# Minibinder design review: D-dopachrome decarboxylase

The target was D-dopachrome decarboxylase.

Target sequence: MPFVELDTNLPAGRVPAGLEKRLCAATAAILSKPEDRVNVTLRPGLAMAVNGSTDPCAQLIISSIGVVGTAEENRGHSARFFEFLTKEMGLGQDRVPSEAPRRVRE

Starting binder: DDRDRDRDRDDREERMTITLSRNPDGTPTATVEFQSGDRRYIFRIQLVRDADGNPVEPTIPPPPPNMRPVSVDPGLKIGGRTFAMVQYEVVR

In silico complex, binder last:
Amino acid sequence: MPFVELDTNLPAGRVPAGLEKRLCAATAAILSKPEDRVNVTLRPGLAMAVNGSTDPCAQLIISSIGVVGTAEENRGHSARFFEFLTKEMGLGQDRVPSEAPRRVRE
Amino acid sequence: DDRDRDRDRDDREERMTITLSRNPDGTPTATVEFQSGDRRYIFRIQLVRDADGNPVEPTIPPPPPNMRPVSVDPGLKIGGRTFAMVQYEVVR
């Protein structure tokens, strides 16, 4: 039975409604598990730092039989979860103009 | 310490962790870790072509400590963007 935890520092109002149910469906499809056997916990509004930054971020943890497969399977699972998360949470945007120092040249 | 392991987990359970964040240059990135017993794999996902199709000039992040890159999958297309997935292995 897959157990899925999604932690984020996005405030609850910035997390799309119904994300936990759609994550159940996504996990079931990606891991080839029955959707009604997937358990999702979604925790928004957390104090989180990743690589020393409190910029918007998220962490997905999946505990399941067979989540670690061959290297090719692991790449596929990773890609599909990454696609789902970036689509749902907007965390894969290609720019953060006000936070990041671009090259060291003003 | 975090809570104990999931209480209904059996001995064959494995774990995948994906952490979405930003590189210091502001580009999106993810680190993916798979763990089964003592065996550990690390992948990093980084943007290489933006939604307009333009190449991104990323600062390549330094490898994690005690790890080296062993393969690159250059063609991960998501939402009109292209990402590279880099696999790392523990040096020791």
């Amino acid at each position: 039975m897959p157990f899925v935890e999604l932690d984020t520092n996005l405030p609850a109002g910035r997390v799309p409604a119904g994300l936990e149910k759609r994550l159940c469906a996504a996990t079931a499809a990606i891991l080839s598990k029955p959707e009604d056997r997937v358990n999702v916990t979604l925790r928004p509004g957390l104090a989180m730092a990743v690589n020393g930054s409190t910029d918007p971020c998220a962490q997905l943890i999946i505990s399941s039989i067979g989540v670690v497969g061959t290297a090719e399977e692991n790449r596929g699972h990773s890609a599909r979860f990454f696609e789902f998360l970036t689509k749902e949470m907007g965390l894969g945007q290609d720019r953060v103009p006000s936070e990041a120092p671009r090259r060291v040249r003003e | 310490d975090d809570r104990d392991r999931d209480r209904d987990r059996d001995d064959r359970e494995e774990r995948m962790t994906i952490t979405l964040s930003r590189n210091p240059d502001g580009t999106p990135t993810a680190t993916v870790e798979f763990q089964s017993g003592d065996r550990r794999y690390i992948f990093r996902i980084q943007l290489v072509r933006d939604a307009d199709g333009n190449p991104v000039e990323p600062t390549i992040p330094p490898p994690p400590p005690n790890m080296r890159p062993v393969s690159v999958d250059p063609g991960l297309k998501i939402g009109g963007r292209t990402f590279a997935m880099v696999q790392y292995e523990v040096v020791r």

All structures and binding effects here are computed predictions that would need testing at the bench.

## The paired strand and its neighbors

The first variant changed binder glutamate 14 to serine and arginine 81 to phenylalanine. Glu14 had hydrogen-bonded to the target backbone at Ser64 and Gly66 through Val68, while Arg81 had grazed target Gly92 through Asp94. This binder was predicted to bind about as strongly as the starting design, which remained the incumbent. Ser14 kept only the backbone pairing with Ser64, and Phe81 met target Arg95, so losses and gains may have balanced.

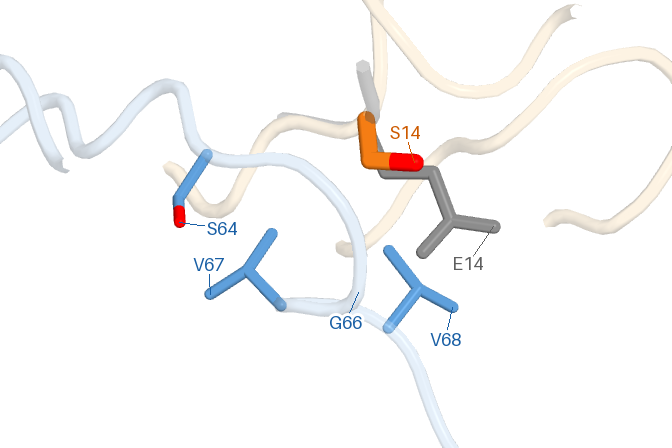
Glutamate 14 (old side chain, gray) to serine (new, orange), with target Ser64 and Gly66 through Val68 (blue). Only one of the repeated predictions is pictured each time, with dashes for its possible hydrogen bonds; the text counts only contacts that most of the models share.

Next came glutamate 13 to serine and glutamate 14 to aspartate. Glu13 had rested on target Ser63 and Ser64, beside the loop held by Glu14. Modelling left the interface about as strong, and the incumbent stayed. The shorter Asp14 lost the bonds to target Val67 and Val68, but Ser13 bonded to Val68, Gly69 and Asn74, plausibly compensating.

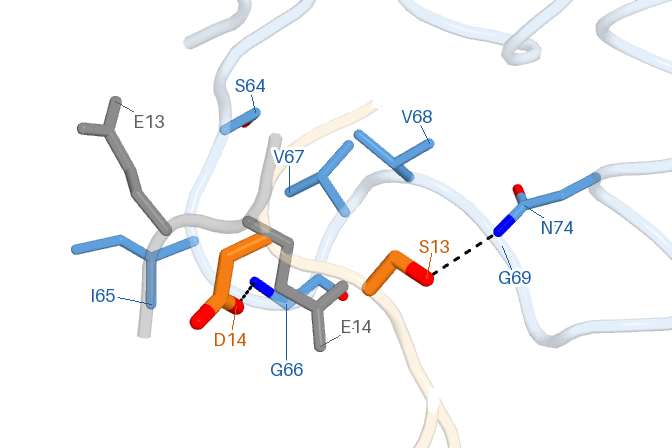
Glutamate 13 to serine and glutamate 14 to aspartate, with target Ser64 through Gly69 and Asn74.

Methionine 16 to arginine was paired with arginine 22 to alanine. Met16 had packed against target Val67 and Phe81, and Arg22 had bonded to the target backbone at Leu91 and Gln93. The pair was predicted to reduce affinity and was dropped. Arg16 found hydrogen bonds to target Val67, Asn74 and His77, but Ala22 lost the loop bonds. That loss, or placing a charge among hydrophobic residues, could explain the result.

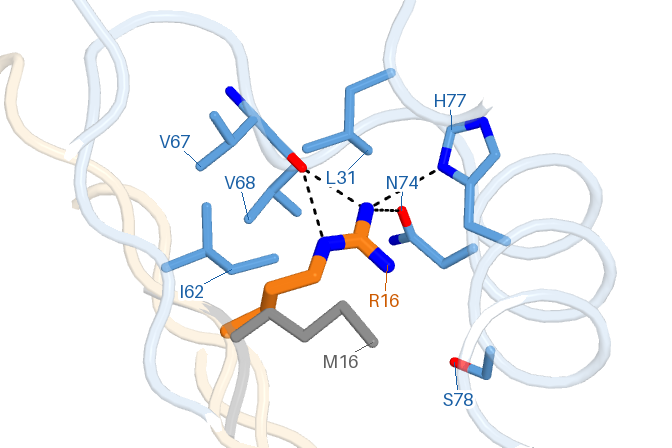
Methionine 16 to arginine, with target Ile62, Val67, Asn74 and His77.

Isoleucine 18 to methionine and phenylalanine 83 to glutamate replaced residues that both touched target Phe82, with Ile18 also reaching Leu60. The computed interface was likely worse than the incumbent's. Met18 packed against target Ser78, Phe81 and Phe82, whereas Glu83 made no lasting contact. A carboxylate probably suited this aromatic patch poorly, though the methionine may have contributed.

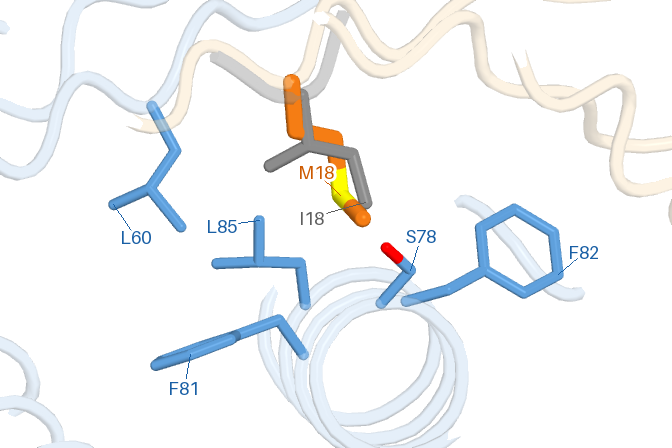
Isoleucine 18 to methionine, with target Leu60, Ser78, Phe81 and Phe82.

## The start of the target helix

Another variant changed phenylalanine 34 to methionine and arginine 81 to tyrosine. Phe34 had covered target Val67, Val68 and Asn74, while Arg81 had made only glancing contact. Predicted binding matched the incumbent's closely, and neither mutation was kept. Met34 still reached Val68 and Asn74, and Tyr81 only brushed target Asp94, suggesting that a flexible hydrophobic chain could stand in for the ring at 34.

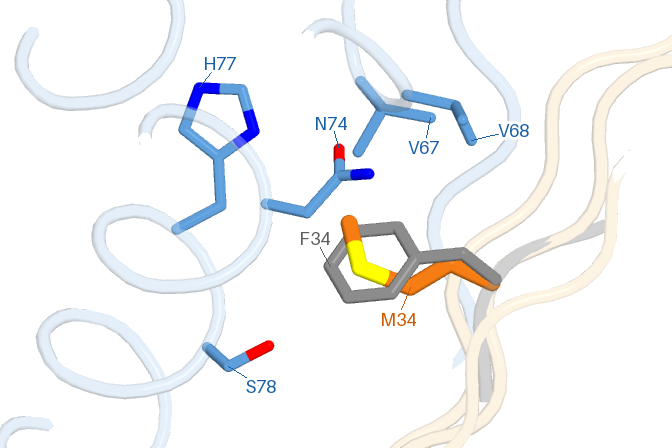
Phenylalanine 34 to methionine, with target Val67, Val68 and Asn74.

Phenylalanine 43 to leucine came with glycine 79 to asparagine. Phe43 had lain against target Asn74 and Arg75, and Gly79, in a binder loop, had no stable partner. The mutations strengthened the modelled interface, and this variant became the incumbent. Leu43 retained Arg75, Asn79 grazed target Lys87, and binder Ser71 gained a hydrogen bond to Arg75. The smaller leucine may have let that arginine settle differently, but neither mutation was tested alone.

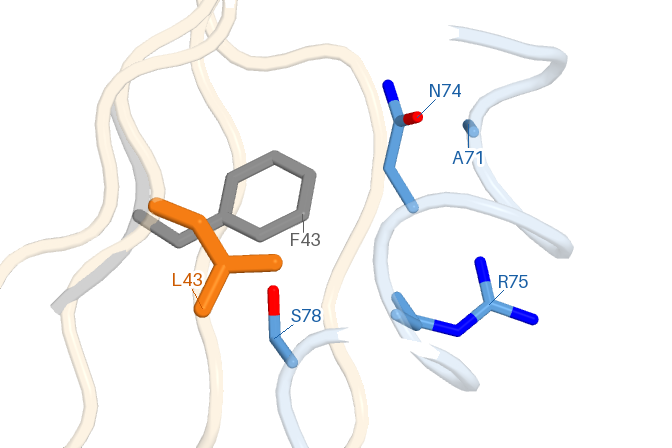
Phenylalanine 43 to leucine, with target Ala71, Asn74, Arg75 and Ser78.

## The loop beyond the helix

Proline 28 to arginine was combined with phenylalanine 83 to leucine. Pro28 had nestled against target Gly92, Gln93 and Asp94, and Phe83 against target Phe82. The combination was predicted to lower affinity. Leu83 kept its partner, while Arg28 traded the proline's packing for bonds to the target backbone at Pro56 and Leu91. A long, mobile side chain may have been a poor substitute for the compact ring.

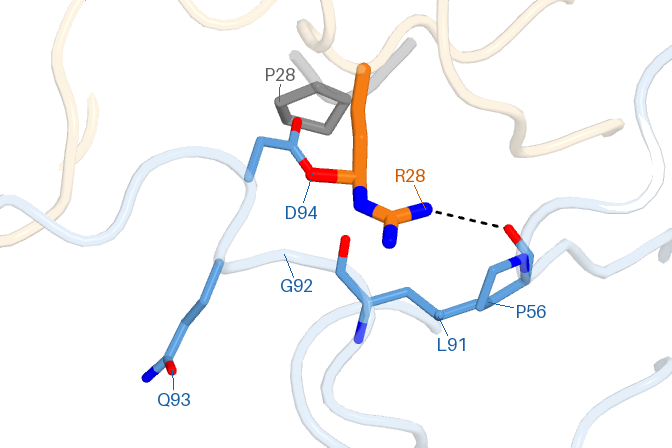
Proline 28 to arginine, with target Pro56 and Leu91 through Asp94.

Proline 28 to alanine altered the same loop contact, alongside isoleucine 78 to valine. Ile78 had touched target Phe82 and Glu83. The computed interface was likely far worse than the incumbent's. Ala28 scarcely reached the loop, and Val78 lost Phe82. Trimming both side chains probably loosened the packing at separate sites, although their shares of the loss were unresolved.

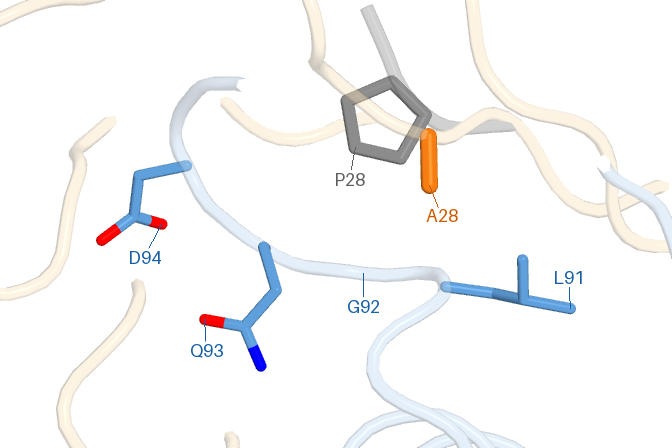
Proline 28 to alanine, with target Leu91 through Asp94.

## Around target Val68 and Ala71

The next mutations were aspartate 25 to glycine and serine 36 to threonine. Asp25 had skimmed target Val96 from a binder loop, and Ser36 had touched target Val68. This binder was expected to bind more weakly than the incumbent. Thr36 still met Val68, and Gly25 had no persistent contact. These small changes did not clearly explain the result, though added loop flexibility or threonine's branching might have mattered.

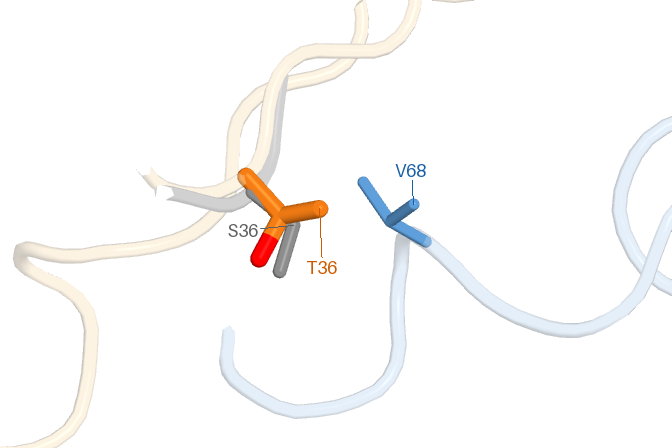
Serine 36 to threonine, with target Val68.

Aspartate 6 to lysine accompanied glutamine 87 to methionine. Asp6, in the binder's helix, had no regular target contact, while Gln87 had hydrogen-bonded to target Ala71 and Asn74. Modelling left the interface's strength essentially unchanged, and the incumbent stood. Lys6 remained unengaged, and Met87 packed against target Ala71 and Arg75, perhaps replacing the polar bonds with packing of similar value.

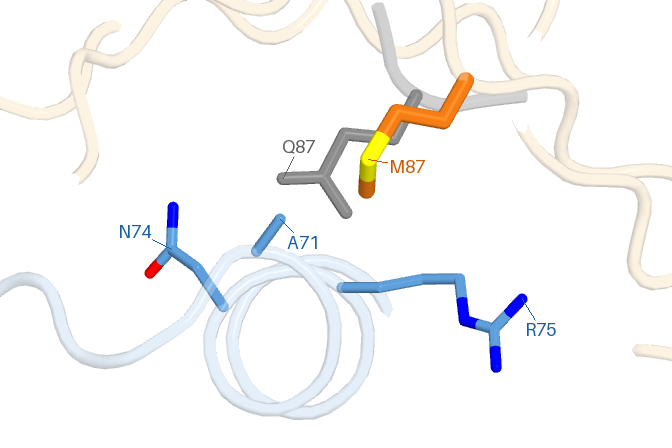
Glutamine 87 to methionine, with target Ala71, Asn74 and Arg75.

Phenylalanine 34 to methionine returned, now with serine 36 to alanine. Both old residues had touched target Val68, and Phe34 also Asn74. The pair was predicted to enhance affinity and was carried forward. The new side chains kept those partners, while binder Asp11 gained bonds to the target backbone at Met1 and Ser64. Alanine may have suited the nonpolar valine better. Met34's earlier tie hinted at a role for Ala36, but that variant differed elsewhere too.

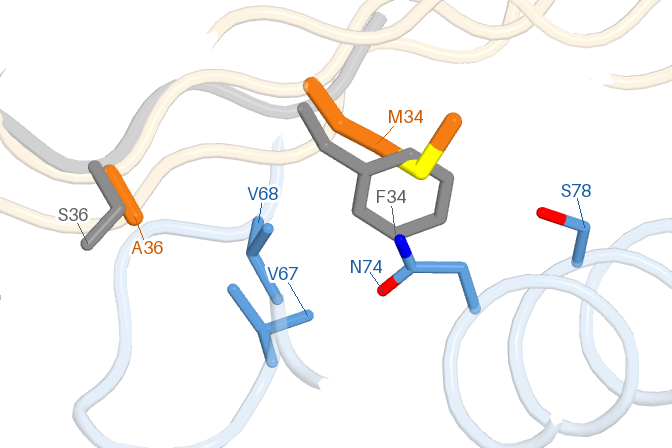
Phenylalanine 34 to methionine and serine 36 to alanine, with target Val67, Val68 and Asn74.

## The hydrophobic center and its rim

Isoleucine 18 to leucine was tried with phenylalanine 83 to asparagine. In the new incumbent, Ile18 touched target Leu60 and Phe81, and Phe83 touched target Phe82. The predicted interface was likely on a par with the incumbent's, so neither mutation was retained. Leu18 packed against both target phenylalanines, possibly offsetting Asn83's faint contact with Phe82.

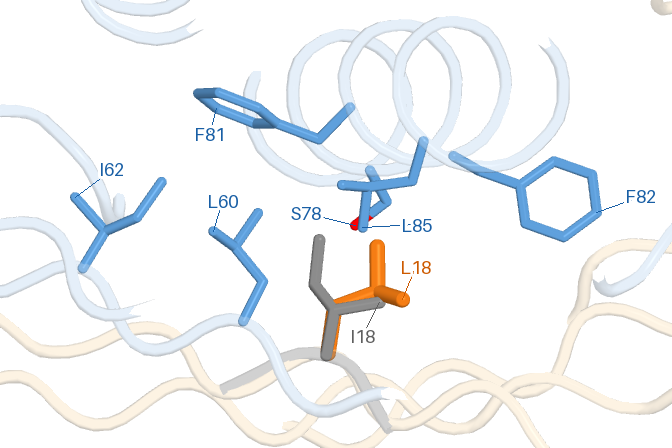
Isoleucine 18 to leucine, with target Leu60, Phe81 and Phe82.

Glutamate 14 to serine reappeared with tyrosine 41 to tryptophan. Glu14 had contacted target Ser64 through Gly66, and Tyr41 had leaned on target Val68. This binder was predicted to bind about as well as the incumbent, which stayed. Ser14 bonded to the target backbone at Ser64, Val67 and Val68, and Trp41 kept Val68, but binder Asp11 lost its bonds to target Met1 and Ser64. This rim seemed to accept alternative hydrogen-bond arrangements.

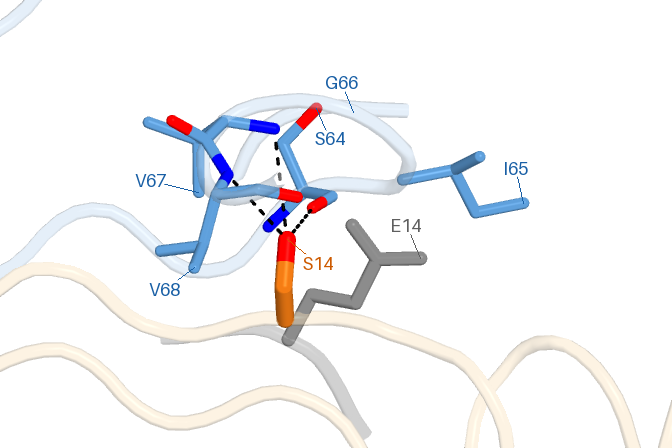
Glutamate 14 to serine, with target Ser64 through Val68.

Leucine 47 to alanine was joined by aspartate 73 to asparagine. Leu47 had lightly touched target Asp94 and Arg95, and Asp73 had formed a salt bridge with target Arg75. The mutations weakened the modelled interface. Ala47 fell out of contact, and Asn73 stayed against Arg75 without the charge pairing. The lost salt bridge was a plausible cause, although the smaller residue at 47 could also have mattered.

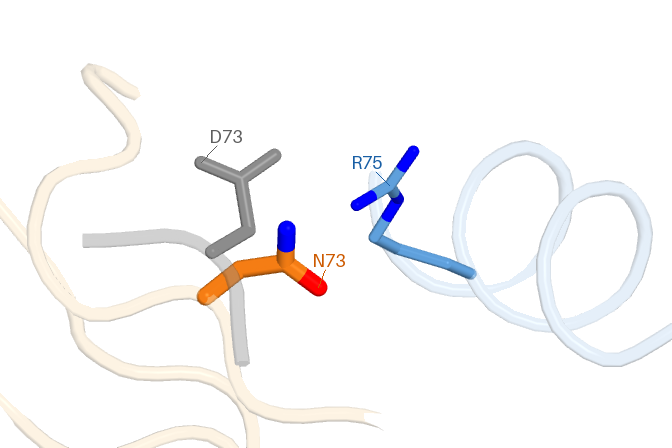
Aspartate 73 to asparagine, with target Arg75.

Methionine 16 to arginine was then coupled with methionine 34 to leucine. Met16 had sat against target Ile62, Val67 and His77, and Met34 against target Val68 and Asn74. The prediction was reduced affinity. Arg16 retained only its backbone pairing with Ile62, and Leu34 lost Val68. Both variants containing Arg16 had now fared worse, suggesting that the site favored a nonpolar chain, though neither isolated that mutation.

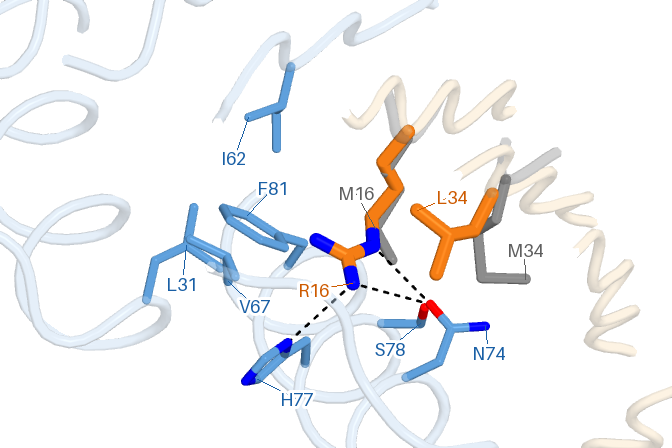
Methionine 16 to arginine and methionine 34 to leucine, with target Ile62, Val67, Asn74 and His77.

Isoleucine 18 to leucine was also paired with isoleucine 45 to phenylalanine. Ile18 had contacted target Leu60 and Phe81, and Ile45 only target Phe82. The computed interface was likely better than the incumbent's, and both mutations were kept. Leu18 again met Phe81 and Phe82, while Phe45 spread across target Ser78, Ala79 and Phe82. The larger ring probably covered the helix more fully, but its effect was not separated from the leucine's.

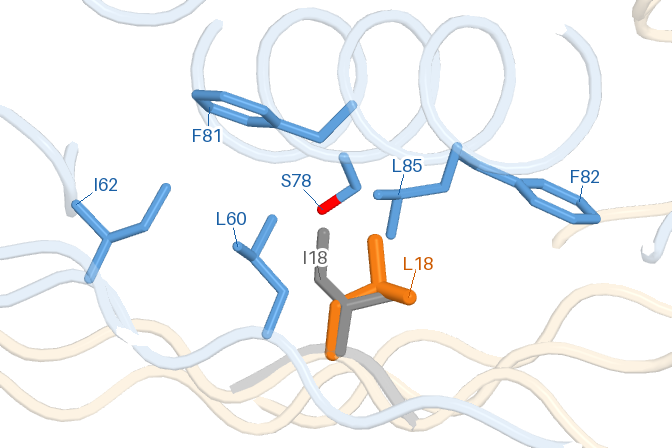
Isoleucine 18 to leucine, with target Leu60, Phe81, Phe82 and Leu85.

## The whole interface

That last variant was the best overall, with a confidently modelled interface and predicted binding far better than the start's. It carried Leu18, Met34, Ala36, Leu43, Phe45 and Asn79.

Final binder: DDRDRDRDRDDREERMTLTLSRNPDGTPTATVEMQAGDRRYILRFQLVRDADGNPVEPTIPPPPPNMRPVSVDPGLKINGRTFAMVQYEVVR

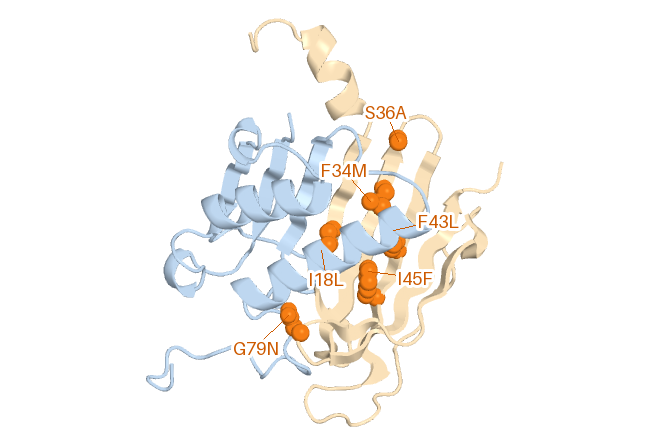
The final complex, with the target pale blue, the binder pale orange and the changed side chains as orange spheres.

The predictions favored a binder strand whose residues 14, 16, 18 and 20 paired with the target backbone at Ser64, Ile62, Leu60 and Ala58. Around target Phe81 and Phe82 they favored hydrophobic cover, supplied by binder Met16, Leu18, Leu20, Phe45, Ile78 and Phe83. Near target Val68 and Asn74, the preferred set was a flexible methionine at binder position 34, a small alanine at 36 and leucine at 43.

At the edges, the favored design set binder Asp73 against target Arg75 and binder Asn79 against target Thr86, and held the target's Leu91 to Asp94 loop with binder Arg22 and Pro28. Binder positions 13, 14, 41, 81 and 87 appeared tolerant of the substitutions tried.

Because mutations came in pairs, the cautions remain inferences. The predictions argued against charge at binder positions 16 and 83, removing Arg22, neutralizing Asp73, combining Gly25 with Thr36, and replacing Pro28, above all while also shortening Ile78.